Client: A histidine sits on one of the target's helices, surrounded by binder side chains. What is this site like? The target is an Activator of Hsp90 ATPase homologue 1/2-like C-terminal domain-containing protein from Streptomyces.

Its sequence is: MATTEATAPDPPADGHVGDPVPGVRHDTFTVGLHLAAPASAVFEAFADTSIRRRWSKLPGRHVSYENDFTVGGGETASSLFPVPGAAPERLGYESRYLDITPDSRIVYTYTARVDDVPRWTSLVTVELLPEAAGTQLRWVEQAAFLTASAEPDHDLPHLRGATRLRLNGLAAALRPGPGRAG

The starting 70-residue minibinder is: MIRGVDFDDIMEVLFYADLLVARKIRNGLHKGKTLKELWREALEYVKPYMSPDQYREVKKLLEEFLKFRR

Structure prediction before any mutation:
Amino acid sequence: MATTEATAPDPPADGHVGDPVPGVRHDTFTVGLHLAAPASAVFEAFADTSIRRRWSKLPGRHVSYENDFTVGGGETASSLFPVPGAAPERLGYESRYLDITPDSRIVYTYTARVDDVPRWTSLVTVELLPEAAGTQLRWVEQAAFLTASAEPDHDLPHLRGATRLRLNGLAAALRPGPGRAG
Amino acid sequence: MIRGVDFDDIMEVLFYADLLVARKIRNGLHKGKTLKELWREALEYVKPYMSPDQYREVKKLLEEFLKFRR
């Protein structure tokens, strides 16, 4: 048996204890969504790069997107985001898949960057639960906001709202219909 | 305006507007405006890329989005 009896941290000898890194905020949110599609179709919207990029694409110019959809693989994306009245910003997104159960579960991490500065990093768990008339998607995200914001209290609500918006885009990408206009 | 950006569908217009709002808040450029006001400004910037029917749908989606953020 390995003992931990000596593990209580001692205060520093100089009498000062540093605070945790300021400006990093941690939080968790859940978004649920019913999708009128079978779980296999919802899963393909993550697994098939041509579908995934339709609802999870970085906006802007010179969009680059690569996806290696396998455990240990990941996504790499970049774009140049035009900003009215200012220099464009370079957007970056990198992810890594940690667990994939076909038609059922996807677990991955990602980091979002602006001008090479990481803004936040997250662990995402997506679960697909079959229902009588479709699929219940459950999105759980644990985020660490790395770069100080002028309004830090908006970081989590904005990410949660943006995630719901992106999942509405997933729902639109799954609708069967009369071609691209629908 | 939004030079060289091609929008594949209306959801991409919303993603773009969302990032404009996020940028303003992140950099302290919101000048005490409410979230609704910031979204209204962002939507005006992307409005030329939408038909009137699309703009009406976007406004409806935005109102649902803002309720969710509460």
């Amino acid at each position: 048996m390995a003992t931990t009896e000596a593990t209580a941290p001692d205060p520093p000898a100089d009498g000062h204890v540093g605070d945790p890194v300021p400006g990093v905020r941690h939080d968790t949110f859940t978004v649920g969504l019913h999708l009128a599609a079978p779980a296999s179709a919802v899963f393909e919207a993550f697994a098939d790069t041509s579908i995934r990029r339709r609802w999870s694409k970085l906006p802007g110019r010179h969009v680059s997107y690569e996806n290696d959809f396998t455990v240990g693989g990941g996504e790499t994306a970049s774009s140049l985001f035009p900003v009215p009245g200012a220099a464009p910003e370079r957007l970056g997104y990198e992810s890594r898949y940690l667990d994939i159960t076909p038609d059922s579960r996807i677990v991955y991490t990602y980091t979002a960057r602006v001008d090479d500065v990481p803004r936040w990093t997250s662990l995402v768990t997506v679960e697909l639960l079959p229902e009588a008339a479709g699929t219940q998607l459950r999105w759980v995200e644990q985020a660490a906001f790395l770069t100080a914001s002028a309004e830090p209290d908006h970081d989590l609500p904005h990410l949660r709202g943006a995630t719901r918006l992106r999942l509405n885009g997933l729902a639109a990408a799954l609708r069967p219909g009369p071609g691209r206009a629908g | 305006m939004i030079r060289g950006v091609d929008f594949d569908d209306i959801m991409e217009v919303l993603f773009y507007a969302d990032l404009l709002v996020a940028r303003k808040i992140r950099n302290g450029l919101h000048k005490g405006k409410t979230l609704k006001e910031l979204w209204r400004e962002a939507l005006e910037y992307v409005k030329p890329y939408m038909s009137p029917d699309q703009y009406r749908e976007v406004k409806k989606l935005l109102e649902e989005f803002l309720k969710f953020r509460r």

Consultant: That is target H158. The binder's first helix runs past it, meeting a hydrophobic surface that includes target P59, F81 and L165, bordered by charged K57, E89 and E151. All structures and outcomes here are computed predictions, untested by experiment.

Client: Taking the start as the running best, is D to S at binder position 8 bad news for binding?

Consultant: It is predicted to be neither good nor bad, so the start stays. Binder D8, in a loop, forms a salt bridge with target K57 and a backbone hydrogen bond to R180. Serine makes no lasting contact, suggesting those links are dispensable.

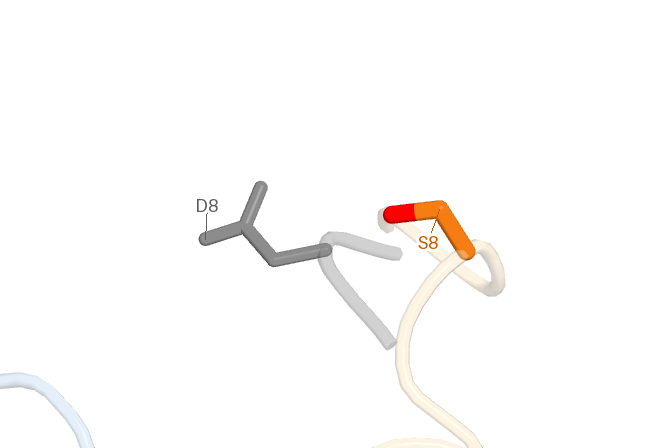
D to S at position 8, with the old binder laid onto the new pose, the old side chain gray and the new orange; target residues, blue elsewhere, are too distant to draw. These views use one predicted model apiece and draw its polar contacts as dashes; the text follows the consensus of the predictions, so the two can differ.

Client: Does the mutant with I to V at position 25 bind more tightly or more loosely?

Consultant: More loosely, by prediction, so isoleucine stays. On the first helix, it rests against target E151 and H154. Valine is one carbon smaller and may fill that space less well, but its pose is too uncertain to tell.

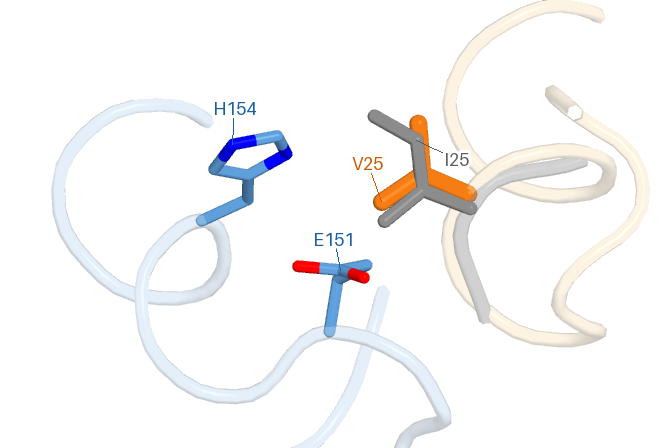
I to V at position 25, with target E151 and H154.

Client: What does F to W at position 68 do to the strength of the complex?

Consultant: It strengthens the modelled complex and gives a new running best. Both rings lie against target R164 from the binder's third helix. The broader tryptophan may cover the arginine better.

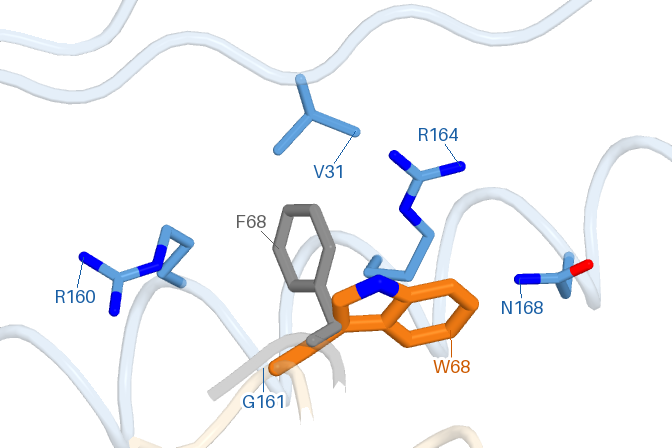
F to W at position 68, with target V31, R160, G161, R164 and N168.

Client: Is H to A at position 30 bad news?

Consultant: Yes, very bad news for predicted binding, and it is dropped. This binder loop histidine touches and hydrogen-bonds to target E151. Alanine's side chain cannot make that bond, although without a reliable pose the cause remains uncertain.

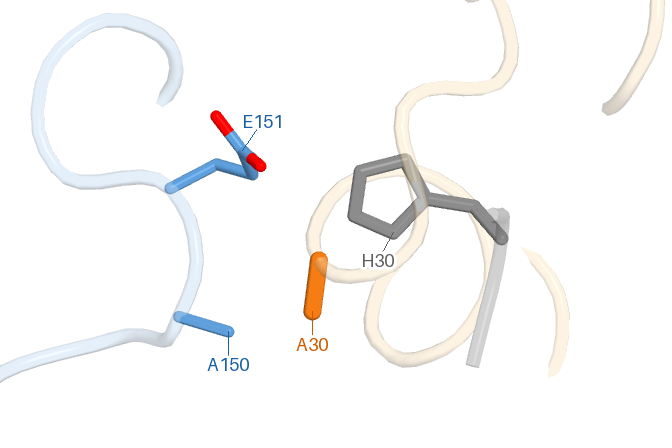
H to A at position 30, laid onto the earlier design's pose, with target A150 and E151.

Client: With I to A at position 25, is binding tighter or looser than in the running best?

Consultant: Much looser in the prediction, so I25 remains. It meets target E151, H154 and H158. Alanine keeps H154 and makes a backbone hydrogen bond with E151, but loses H158. Together with valine, this suggests the position needs bulk.

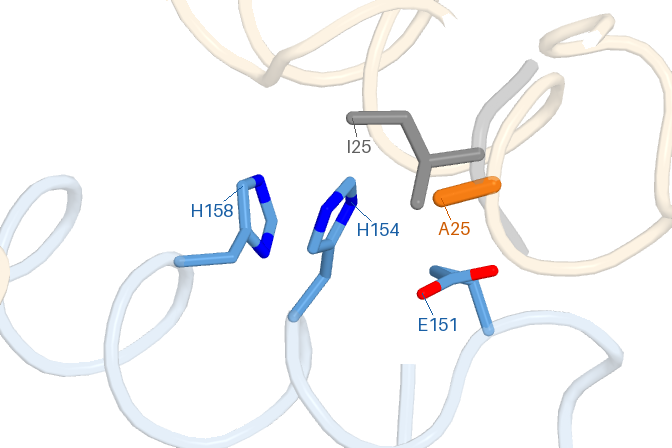
I to A at position 25, with target E151, H154 and H158.

Client: How does M to S at position 11 affect the complex?

Consultant: It is predicted to weaken it, and is not kept. The first-helix methionine lies across target L165, N168 and G169. Short, polar serine only grazes them, probably leaving that surface poorly covered.

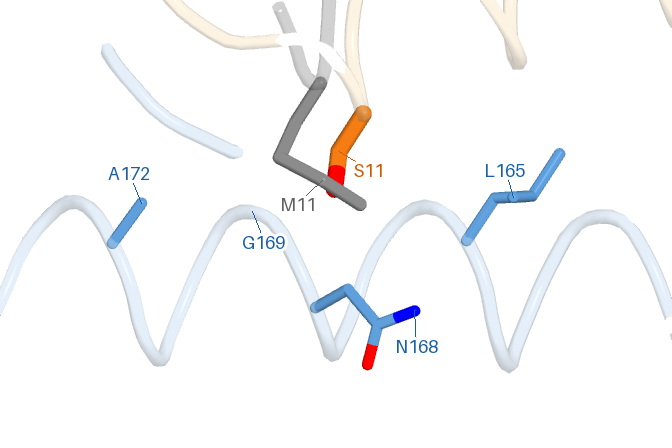
M to S at position 11, with target L165, N168, G169 and A172.

Client: Is R to A at position 23 bad for binding?

Consultant: Yes, computed binding suffers, so arginine stays. From the first helix it touches target V83 and forms a salt bridge with E89; alanine retains only V83. Binder Y16 and R26 also lose hydrogen bonds to the target's backbone. New contacts, including a hydrogen bond from binder N27 to target E89, apparently do not compensate.

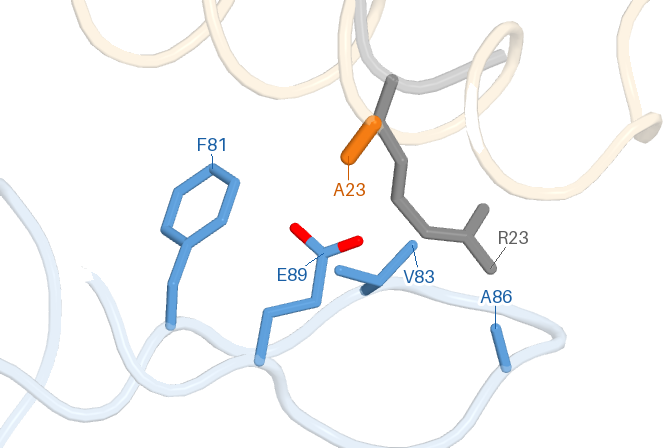
R to A at position 23, with target F81, V83, A86 and E89.

Client: Does R to E at position 3 tighten or loosen binding?

Consultant: It tightens predicted binding, and joins W68 in the running best. The loop arginine only brushes target R61, and glutamate brushes R61 and P82. Such faint contacts explain little, though a negative charge may suit the neighbourhood of R61 better.

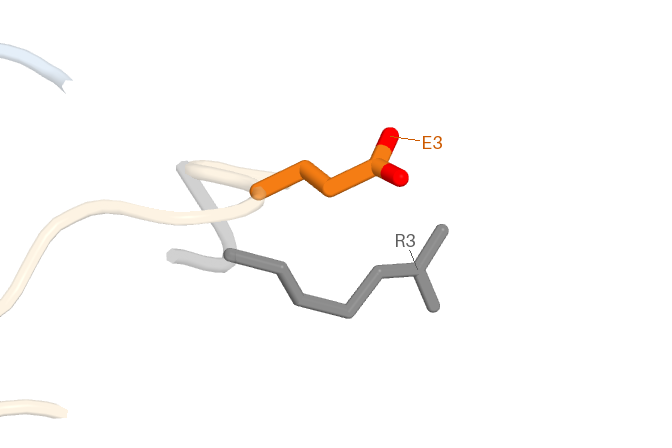
R to E at position 3, with no target residue near enough to draw.

Client: With E3 in place, what does H to A at position 30 do to the complex?

Consultant: It again greatly weakens the modelled complex and is dropped. The hydrogen bond to target E151 goes, alanine hardly reaches that residue, and binder R26 loses target V114. In this setting, nothing seems to replace the histidine's hold.

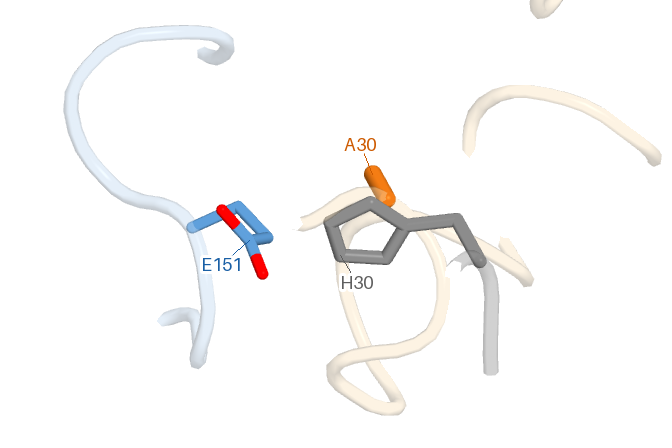
H to A at position 30, with target E151.

Client: Is L to S at position 20 bad news?

Consultant: Yes, predicted binding falls sharply, so leucine stays. It sits on the first helix against target F81 and P84, a nonpolar patch that probably suits a small hydroxyl poorly. The mutant has no dependable pose to confirm this.

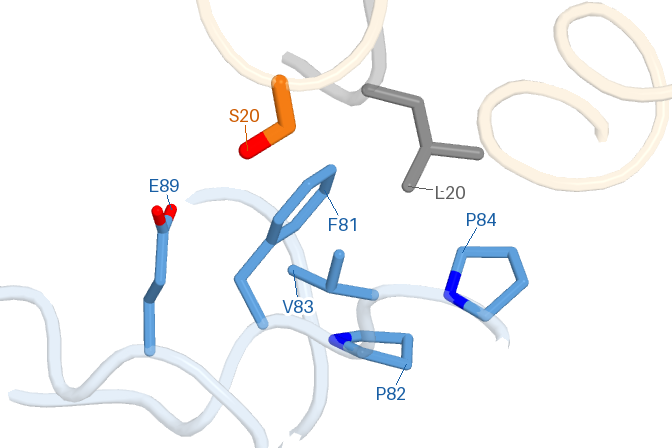
L to S at position 20, with target F81, P82, V83, P84 and E89.

Client: Does the mutant with D to A at position 9 hold more tightly or more loosely?

Consultant: Far more loosely, as computed, and it is set aside. The loop aspartate only skims target R54 and alanine has no stable partner, so local contacts do not explain it. The loop may shift: binder F7 gains target G169 and A172, while binder V5 loses target P82 and binder D8 loses its salt bridge.

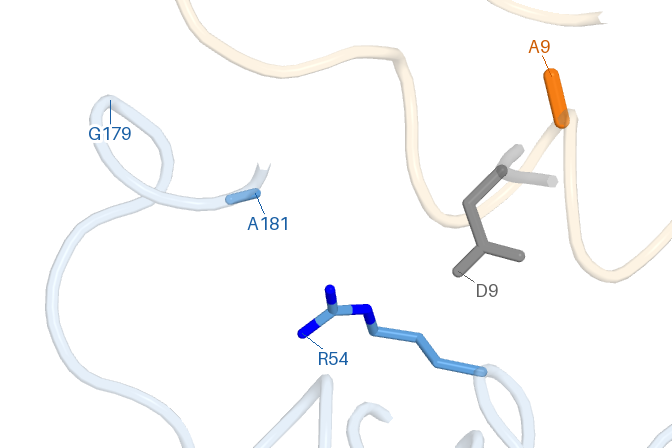
D to A at position 9, with target R54, G179 and A181.

Client: What do I to V at position 25 and R to D at position 26 do together?

Consultant: They are predicted to weaken the complex greatly, leaving no trustworthy pose, and neither is kept. Binder R26, on the first helix, pairs with target E89 and lies against V114, R119 and S149. Aspartate could repel E89, but valine was already unfavorable alone, so the blame cannot be apportioned.

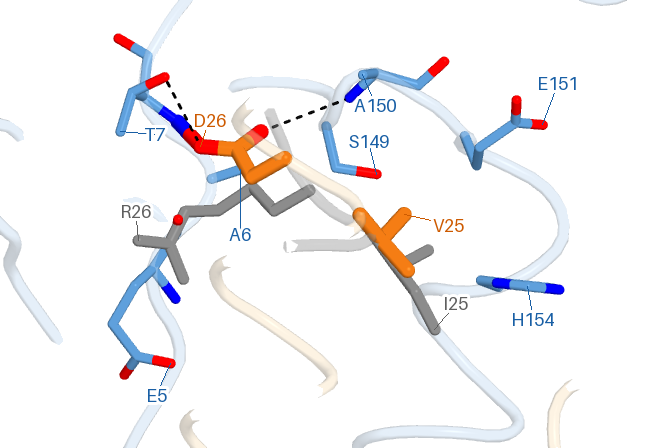
R to D at position 26 and I to V at position 25, with target residues including S149, A150, E151 and H154.

Client: Is Y to L at position 16 bad for binding?

Consultant: Yes, very bad in the prediction, so tyrosine stays. This first-helix ring contacts target P59, F81 and P82 and hydrogen-bonds to the P82 backbone. Leucine keeps only F81, and binder V5 and D8 lose contacts too. The lost coverage and bond plausibly matter when nothing offsets them.

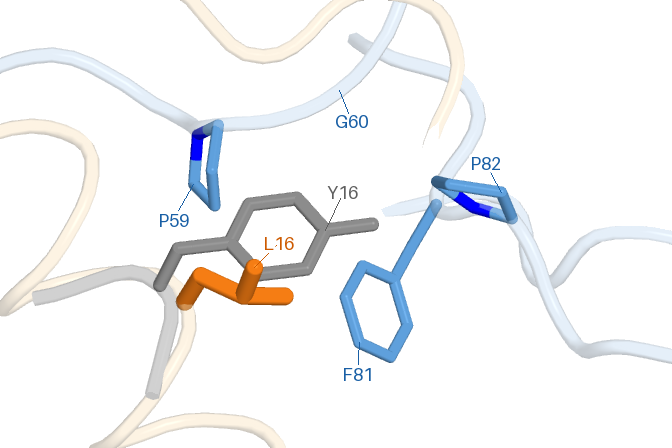
Y to L at position 16, with target P59, G60, F81 and P82.

Client: With L to E at position 61 and R to F at position 69, is binding tighter or looser?

Consultant: Much tighter by prediction, and both enter the running best. On the third helix, L61 has no regular target contact, and glutamate just grazes target N168. In the closing loop, R69 touches target G161, while phenylalanine also covers P157, a surface likely to suit a nonpolar ring. Binder I2 and Y45 gain links to target P84 as well. Neither swap is tested alone, so the credit belongs to the pair.

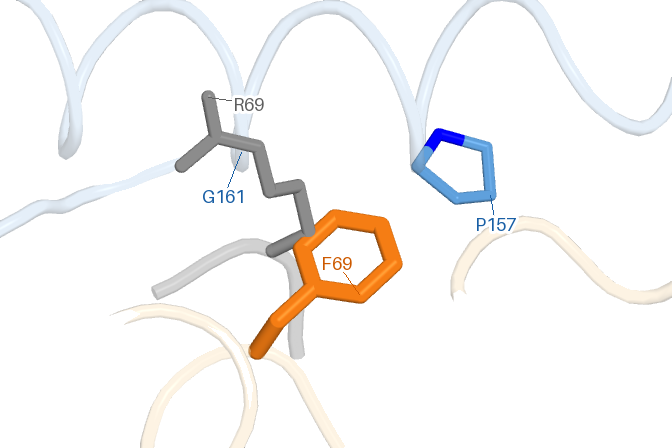
R to F at position 69, with the old binder laid onto the new pose beside target P157 and G161.

Client: What happens to the complex with N to K at position 27, H to A at position 30, W to Y at position 39 and W to F at position 68?

Consultant: It is predicted to strengthen, and all four carry forward. Binder A30 and K31 now make backbone hydrogen bonds to target E151, which may explain why the histidine can go here. First-helix position 27 still only skims target E89 and A150. Second-helix position 39 trades target L165 for faint contact around H158, and F68 keeps the tryptophan's partners. No single swap can be credited.

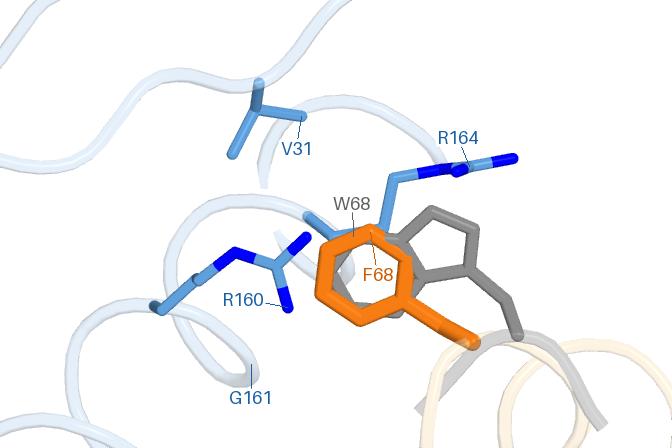
W to F at position 68, with target V31, R160, G161 and R164.

Client: Is it bad news to combine F to Y at position 15, Y to V at position 16, K to Y at position 27 and L to H at position 29?

Consultant: Neither good nor bad for expected binding, so the running best stands. V16 loses target P82 and its hydrogen bond but touches P59 and F81. First-helix Y15 keeps the phenylalanine's partners, adds target K57 and hydrogen-bonds to the W55 backbone. Loop residue H29 gains a backbone hydrogen bond to target E151, while binder Y27 stays peripheral. Gains and losses may cancel.

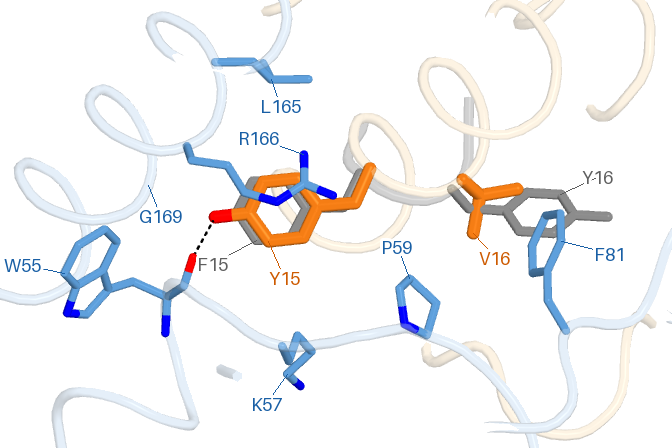
F to Y at position 15 and Y to V at position 16, with target residues including W55, K57, P59 and F81.

Client: Is binding tighter or looser with D to Y at position 18, L to W at position 19, R to V at position 23 and K to Y at position 33?

Consultant: Far looser in the prediction, and none is kept. V23 loses the salt bridge to target E89, as alanine did. Also on the first helix, Y18 keeps a backbone bond to target H158 but loses L165, and W19 adds target L58 to P59, F81 and L91. Loop position 33 keeps its backbone bond to target H154. The lost charge pair or crowding could be responsible.

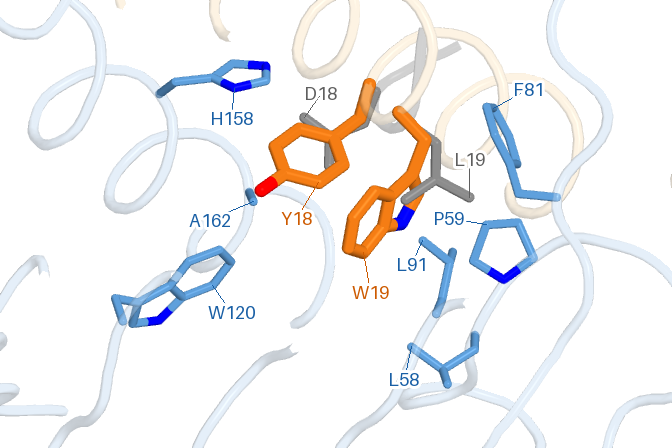
L to W at position 19 and D to Y at position 18, with target residues including L58, F81, L91 and H158.

Client: Which design is best overall?

Consultant: The one with E3, K27, A30, Y39, E61 and F69, and position 68 back at phenylalanine. It is predicted to bind far better than the start, with a confidently modelled interface.

Its sequence is: MIEGVDFDDIMEVLFYADLLVARKIRKGLAKGKTLKELYREALEYVKPYMSPDQYREVKKELEEFLKFFR

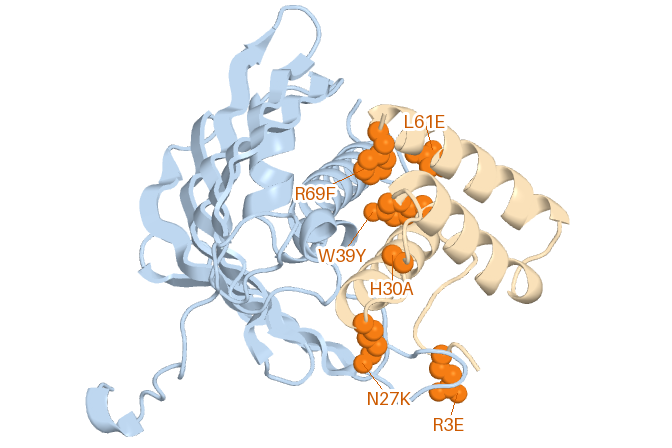
The final complex, with the target pale blue, the binder pale orange and side chains that differ from the start as orange spheres.

Client: What does this target want from a binder?

Consultant: The predictions favor a first helix with substantial nonpolar side chains: M11 by target N168 and G169, aromatic F15 and Y16 with L19 and L20 around target P59 and F81, and I25 against target H154 and H158. They favor arginine at 23, and possibly 26, facing target E89, and a loop near 30 that hydrogen-bonds to target E151 through side chain or backbone. At the edges, they prefer acidic residues at 3 and 9, an aromatic at 68, and E61 together with F69.

They argue against shrinking 11, 20 or 25, removing the charge at 9 or 23, and giving up Y16 or H30 without compensating contacts nearby.